Designing a minibinder against a Pseudonocardiales redoxin

The target is a redoxin from Pseudonocardiales.

Target sequence: MTDARVTVLTRVNCSACERAEADVARICDELGVAWSAVDVDGDAELRAEFGDRIPVVMVDGAEHTTWKVDEPALRAALG

Starting binder sequence: GPVTDAEFQRVYEANPARAVADWLADHGQRLIRELEAEAARGLSPAERRRRKRAIYRQIARYIRIVERRWQRERRAARAAQ

A model of the two together, with the target as the first chain:
């Protein structure tokens, strides 16, 4: 977490998660920003907190958006 | 307003799974924005949390239906390869 500015909280078999991860990867690679993906089902605390609203995009340790990347907002947060 | 079952059903039947998921995400984000604007005008923190959680649960219910369909479509497409 401390090494990546952007984290996508995901789950397997989740089309929205695949799309959000692809969008985050593209945007972050363009901006030179470190990012990661975390499977919430591998951590009971993450599943309990976030499982009803996957995918979640975290920026600098704070929840940024849910379900879908808002590209203008993400670029603004990282710029 | 909130997504009704009838509205969801119409969109679900007329669109591919990914488009329905995108529609749900856009709708859910709009509901959250509307809630936050109302909260800024005087909603209690407890009421804000309660209503926000209700929106998340509603959207999650519909997303599970759409994801099951997407998984079936993906499995069928792979089997046809």
């Amino acid at each position: 977490m401390t090494d990546a500015r952007v984290t996508v909280l995901t789950r397997v078999n989740c089309s929205a998660c695949e799309r959000a991860e692809a969008d985050v990867a593209r945007i972050c690679d363009e901006l030179g920003v470190a990012w990661s993906a975390v499977d919430v089902d591998g951590d009971a605390e993450l599943r309990a907190e976030f499982g009803d609203r996957i995918p979640v995009v975290m920026v600098d340790g704070a929840e940024h958006t849910t379900w879908k990347v808002d590209e203008p907002a993400l670029r603004a947060a990282l710029g | 307003g909130p997504v009704t079952d009838a509205e969801f059903q119409r969109v679900y039947e007329a669109n591919p799974a990914r488009a329905v998921a995108d529609w749900l995400a856009d709708h859910g984000q709009r509901l959250i924005r509307e809630l936050e604007a109302e909260a800024a005008r005087g909603l209690s923190p407890a009421e804000r949390r309660r209503r926000k959680r209700a929106i998340y649960r509603q959207i999650a219910r519909y997303i599970r239906i759409v994801e099951r369909r997407w998984q079936r479509e993906r499995r069928a497409a792979r089997a046809a390869q």

The structures and binding effects described here are all model predictions, and experiments might show something different.

1. Q: What does D26S do in the binder's second helix? A: It ranks lower than the starting design, which remains the current lead. D26 forms a salt bridge with target K68, and with serine there the binder has no reliably predicted placement. A short, neutral side chain probably cannot replace the attraction between acid and lysine.

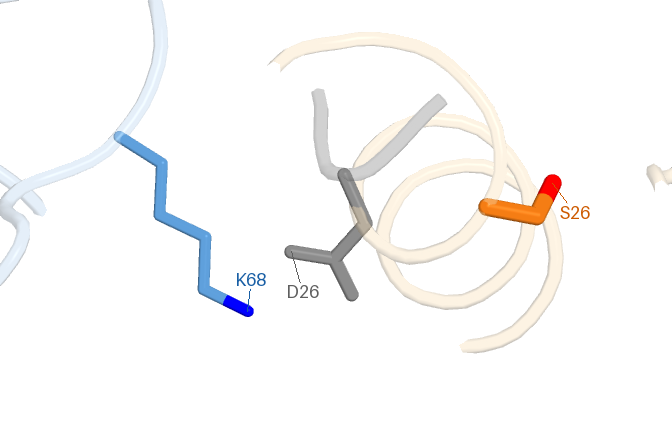
D26S overlaid on the earlier design's pose, with the old side chain in gray, the new one in orange and target K68 in blue. Only one of the repeated predictions is pictured each time, with dashes for its possible hydrogen bonds; the text goes by what most predictions agree on, which may be fewer bonds.

2. Q: How does E67T, in the binder's third helix, fare? A: It is expected to hurt. Binder E67 rests against target C14 and S15 and hydrogen bonds to both the backbone and side chain of S15. The threonine variant's placement is uncertain, perhaps because this shorter, branched residue cannot span the same gap.

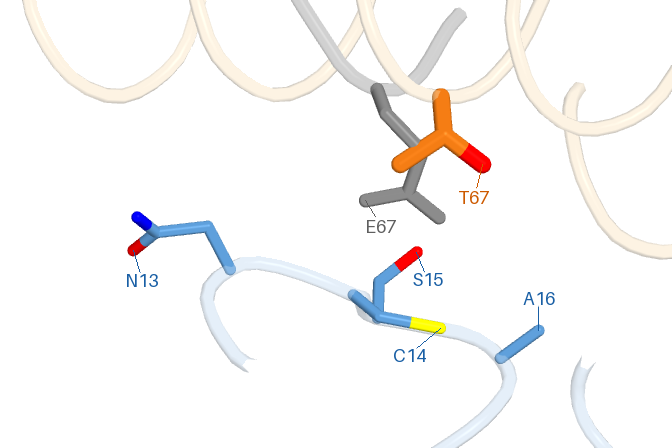
E67T overlaid on the earlier pose, beside target N13, C14, S15 and A16.

3. Q: What about an aromatic ring at that position, with E67F? A: The mutation is predicted to weaken binding. No dependable arrangement of the complex emerges. Phenylalanine offers plenty of surface, but its ring cannot reproduce glutamate's hydrogen bonds to target S15, which likely matters here.

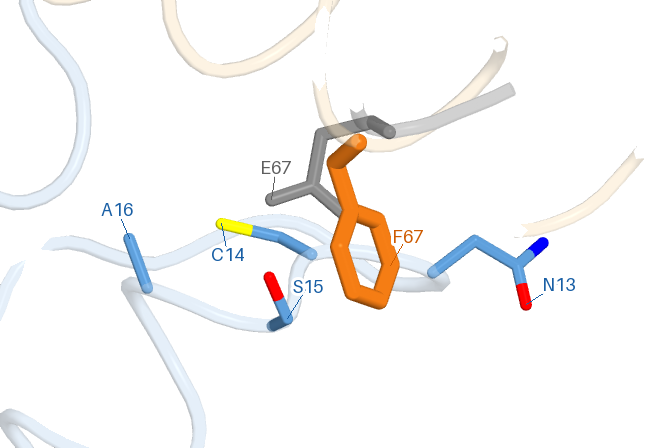
E67F superimposed on the earlier pose, with target residues N13 through A16.

4. Q: How does D26W compare with the current lead? A: It ranks lower. Tryptophan removes the charge that pairs with target K68, and the prediction leaves the binder's position in doubt. Added bulk appears to be a poor trade for that salt bridge.

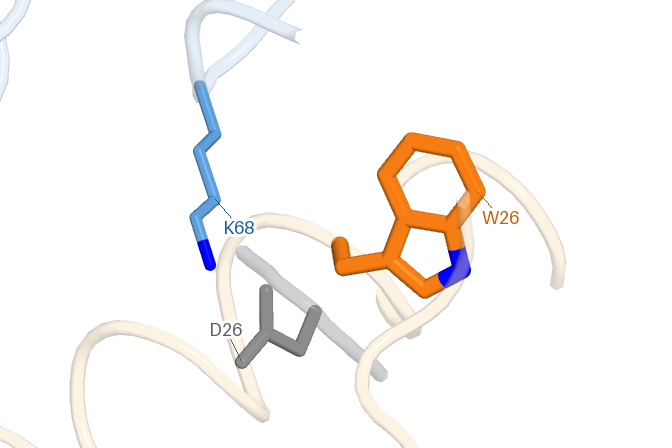
A close view of D26W and target K68.

5. Q: What happens with E67M? A: This mutation is expected to hurt. Methionine is flexible and roughly as long as glutamate, yet the variant cannot be placed with confidence. That suggests reach alone is insufficient, and that target S15 needs a polar partner.

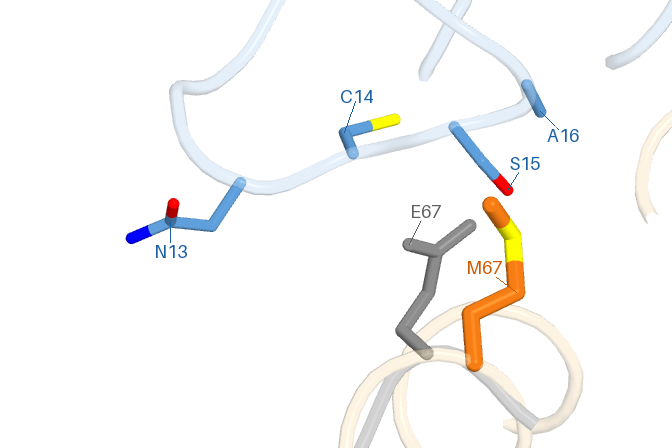
E67M laid over the earlier pose, near target residues N13 through A16.

6. Q: Where does E67Q land? A: It ranks about level with the current lead and is not kept. Glutamine still touches target C14 and hydrogen bonds to S15, although the backbone bond and packing with S15 drop out. A polar group at the right distance seems more important here than negative charge.

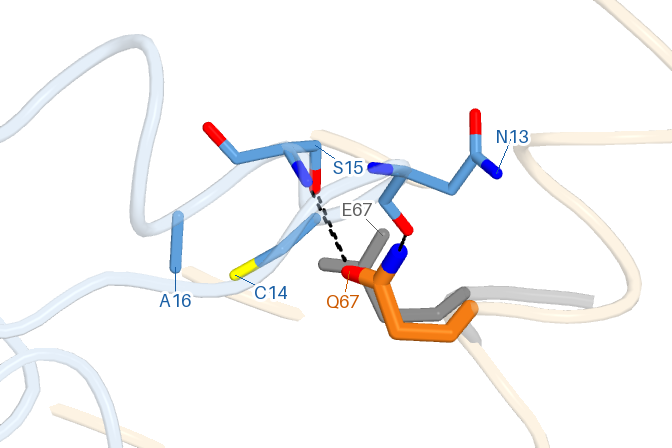
E67Q alongside target N13, C14, S15 and A16.

7. Q: What is the effect of R57Q in the binder's third helix? A: Predicted binding is essentially unchanged, and R57 stays. Arginine and glutamine both merely graze target D52. Although arginine could in principle pair with that acid, it forms no salt bridge here, so there is probably little to lose.

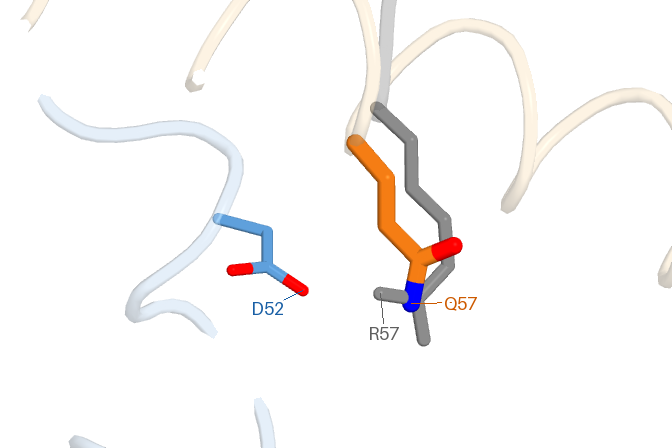
R57Q shown with target D52.

8. Q: How does I59V, on the same helix, perform? A: It ranks about the same, so the current lead keeps I59. Both side chains sit against target W67. Valine is one carbon smaller but still branched and hydrophobic, which is apparently enough to serve the tryptophan ring.

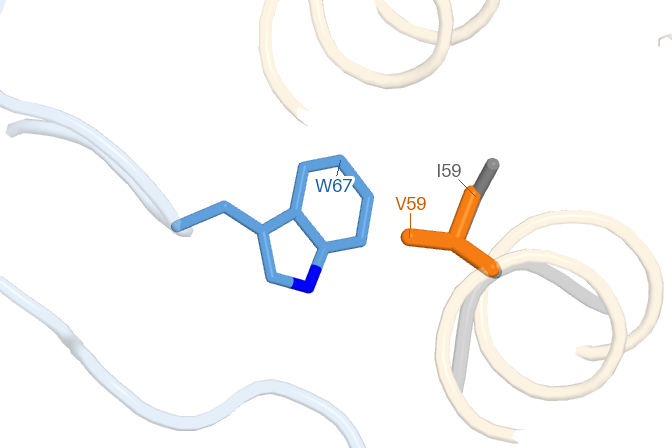
I59V next to target W67.

9. Q: What comes of swapping acid for amide with D26N? A: Binding is predicted to weaken. Asparagine nearly matches aspartate in shape but cannot form a salt bridge with target K68, and the variant has no convincing docked position. Together with the serine and tryptophan results, this points to charge as the useful property.

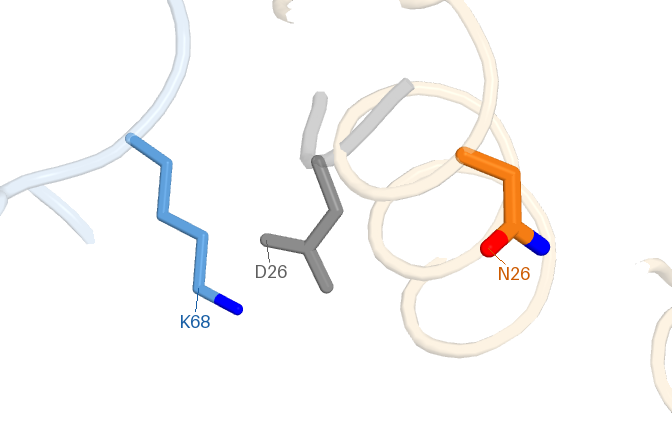
D26N overlaid on the earlier pose, with target K68.

10. Q: What does G28K do in the binder's second helix? A: It ranks lower. G28 only brushes target W67, and with lysine the binding geometry becomes uncertain. A long, charged side chain may crowd the ring, though there are no trustworthy new contacts to confirm this.

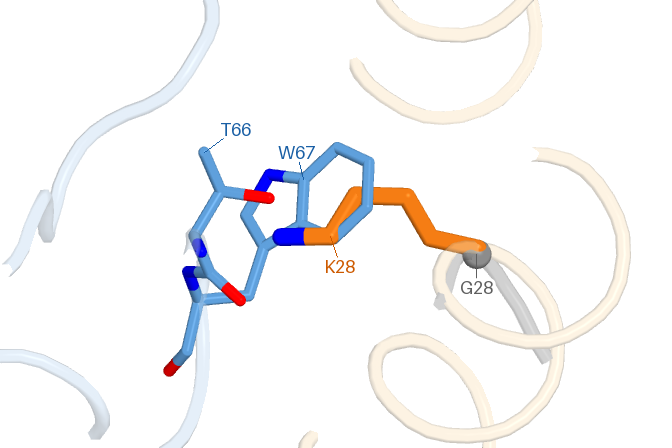
G28K superimposed on the earlier pose, beside target T66 and W67.

11. Q: How does A60G, in the binder's third helix, compare? A: It is expected to make little difference and is not adopted in this round. Alanine's methyl group lies against target D52, while glycine makes only glancing contact. That small patch of packing seems to contribute little.

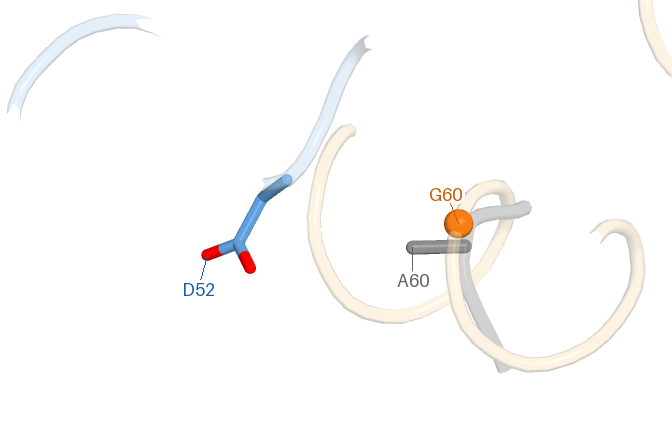
A60G shown with target D52.

12. Q: What follows from I32L in the binder's second helix? A: It ranks higher and becomes the current lead. I32 has no consistent contact with the target, whereas leucine settles against target W67. The two residues are the same size, so the likely advantage is shape: leucine branches farther from the backbone, which may bring its hydrophobic tip to the ring.

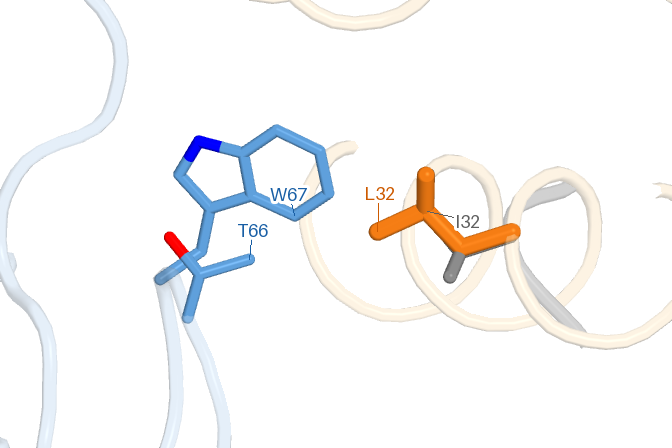
I32L beside target T66 and W67.

13. Q: With L32 in place, what does A60G do? A: It is predicted to strengthen binding and joins I32L in the current lead. Either residue only skims target D52, so the local contacts do not explain the result. Elsewhere, binder E67 gains a hydrogen bond to the backbone of target A16, binder W70 meets that same alanine, and binder Q71 bonds to target S15. Packing is lost between binder Q29 and target W67, and between binder W70 and target E18. Glycine may let the helix seat differently, with a benefit that depends on the surrounding sequence.

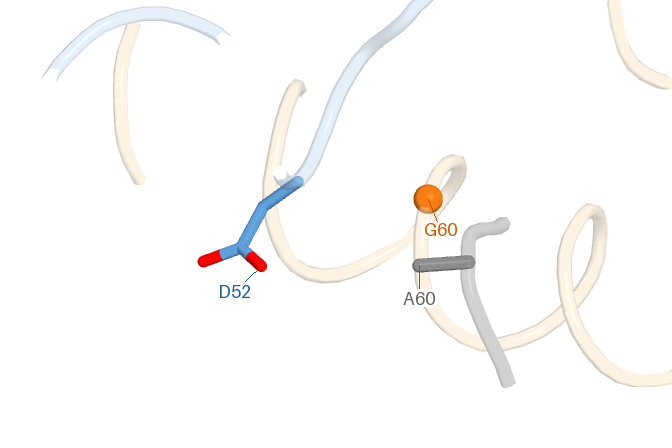
A close view of A60G near target D52.

14. Q: How does the current lead respond to E67S? A: The variant ranks far lower. Serine keeps a hydrogen bond to the backbone of target S15, but loses the bonds to the S15 side chain and A16 backbone, along with packing against C14 and S15. Binder R74 also loses its bond to S15, while binder I63 gains contact with target W67. Serine is polar but probably too short to do glutamate's several jobs.

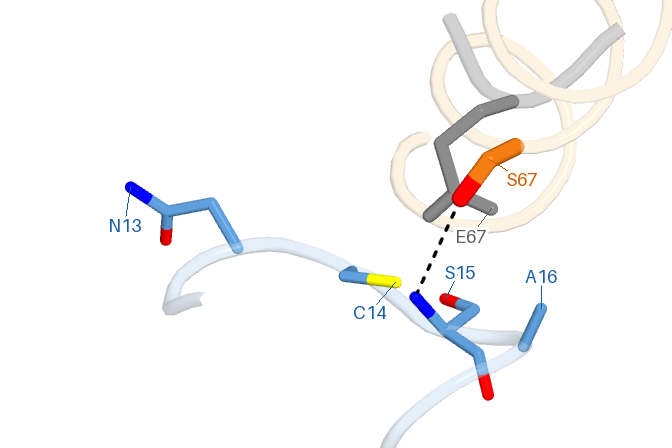
E67S with target N13, C14, S15 and A16.

15. Q: What is the outcome of L32R? A: It is expected to hurt badly. Leucine gives target W67 a hydrophobic neighbor, and with arginine the complex is no longer reliably predicted. The longer side chain and its charged tip presumably fit this spot poorly.

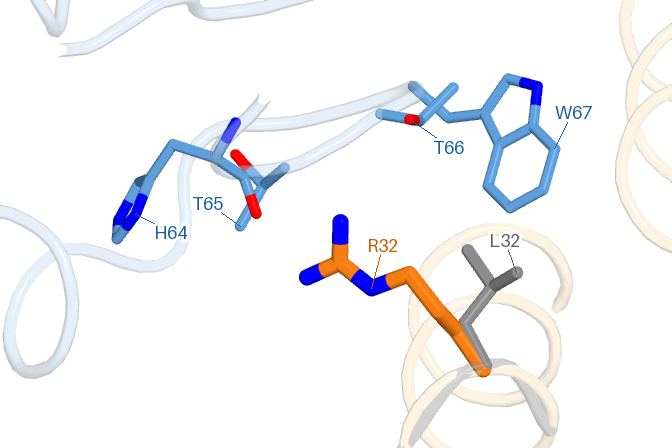
L32R laid over the earlier pose, with target H64, T65, T66 and W67.

16. Q: What does A21Y do in the binder's second helix? A: It ranks far higher and is carried forward with I32L+A60G. Alanine makes no lasting contact, but tyrosine lies against target A16 and W67 and hydrogen bonds to the W67 backbone. Binder A25 gives up its own contact with W67. Tyrosine likely suits the site because its ring fills unused space while its hydroxyl can reach a backbone partner.

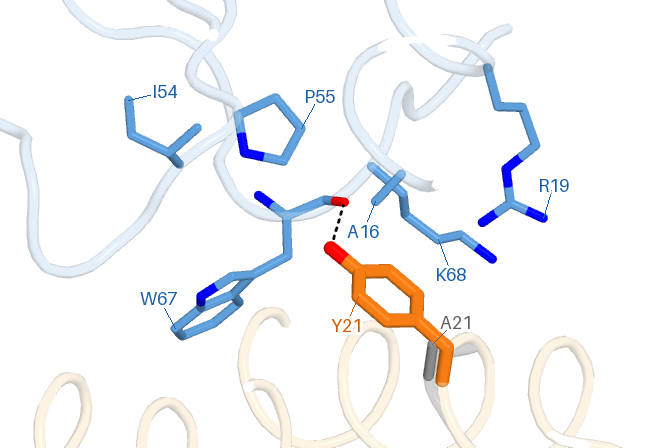
A21Y among target A16, R19, I54, P55, W67 and K68.

17. Q: How does W70L, in the binder's third helix, turn out? A: It is predicted to weaken binding, so W70 stays. Tryptophan covers target S15 and A16, whereas leucine scarcely reaches S15. A broad, flat ring seems better able to lie across these small residues.

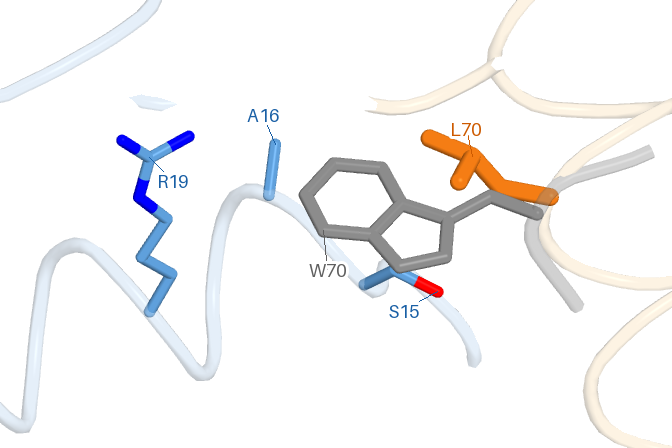
W70L near target S15, A16 and R19.

18. Q: What happens with I63W on the same helix? A: It ranks far lower and is dropped. Isoleucine has only a light touch on target W67, while tryptophan presses against target C14 and I54. Binder Y56 gains a hydrogen bond to target R53 and binder W70 meets target R19, but binder Q71 loses its bond to the backbone of target N13. These contacts do not readily explain so large a fall. One possibility is that the bulky ring pushes the helix out of its preferred position.

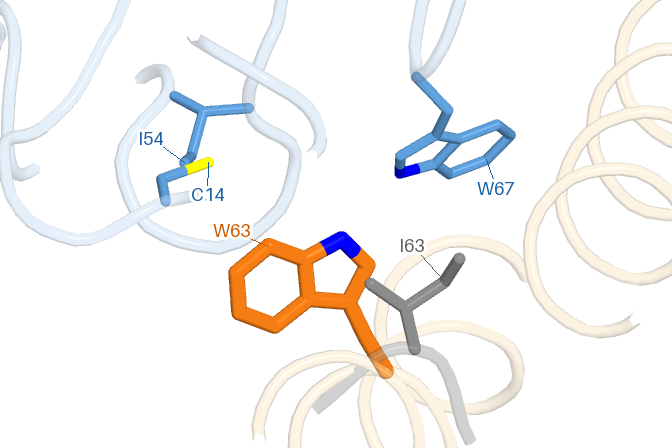
I63W with target C14, I54 and W67.

19. Q: Where does A25V, in the binder's second helix, rank? A: It ranks lower, leaving the current lead unchanged. Alanine contacts target K68, and valine touches W67 as well. Binder Q29 and Q71 also gain packing, against target W67 and N13 respectively. However, binder D26 loses its salt bridge to K68, and Q29 loses its hydrogen bonds to the backbone of target T66 and K68. The extra bulk probably displaces polar contacts worth more than the new packing.

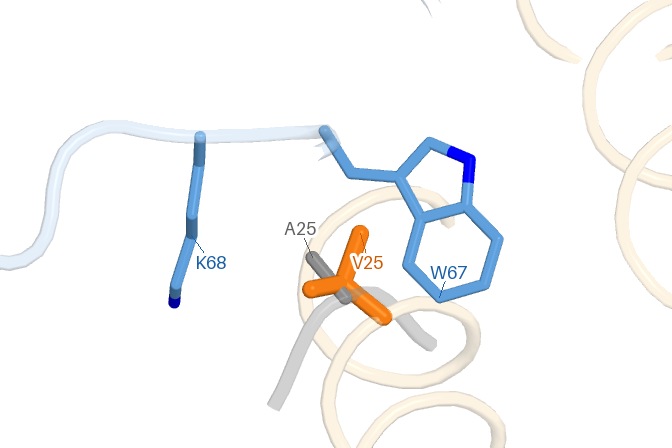
A25V beside target W67 and K68.

The best design overall carries A21Y+I32L+A60G. It ranks far higher than the start, and its interface is predicted with confidence.

Final binder sequence: GPVTDAEFQRVYEANPARAVYDWLADHGQRLLRELEAEAARGLSPAERRRRKRAIYRQIGRYIRIVERRWQRERRAARAAQ

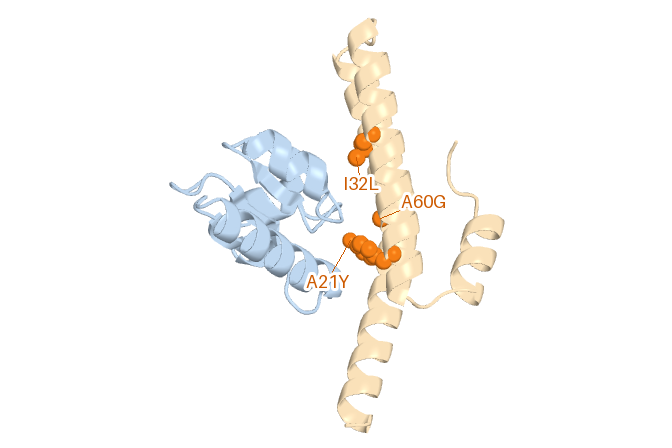
The whole final complex, with the target in pale blue, the binder in pale orange and the changes A21Y+I32L+A60G as orange spheres.

What does this target want from a binder? The predictions favor well-fitted hydrophobic side chains around target W67, supplied by binder Y21, L32, Y56 and I59. Tyrosine at 21 brings the largest predicted gain, combining packing with a backbone hydrogen bond. Leucine is preferred at 32, while 59 accepts isoleucine or valine. Glycine at 60 is favored once L32 is present.

Around that patch, the predictions favor an acid at binder position 26 for target K68, and a small residue at 25 that leaves both this salt bridge and binder Q29's bonds to the target backbone intact. Target residues N13 through A16 call for a long polar side chain at binder position 67, either glutamate or, in the starting background, glutamine, along with a broad ring at 70. Binder Q71 adds hydrogen bonds there, and binder D22 and R74 form salt bridges with target R19 and E18, though no round tests these positions.

The changes to avoid in the binder, going by the predictions, are removing the charge at 26, putting short or nonpolar residues at 67, placing long positive side chains at 28 or 32, shrinking 70, and adding bulk at 25 or 63, even when that bulk makes new contacts.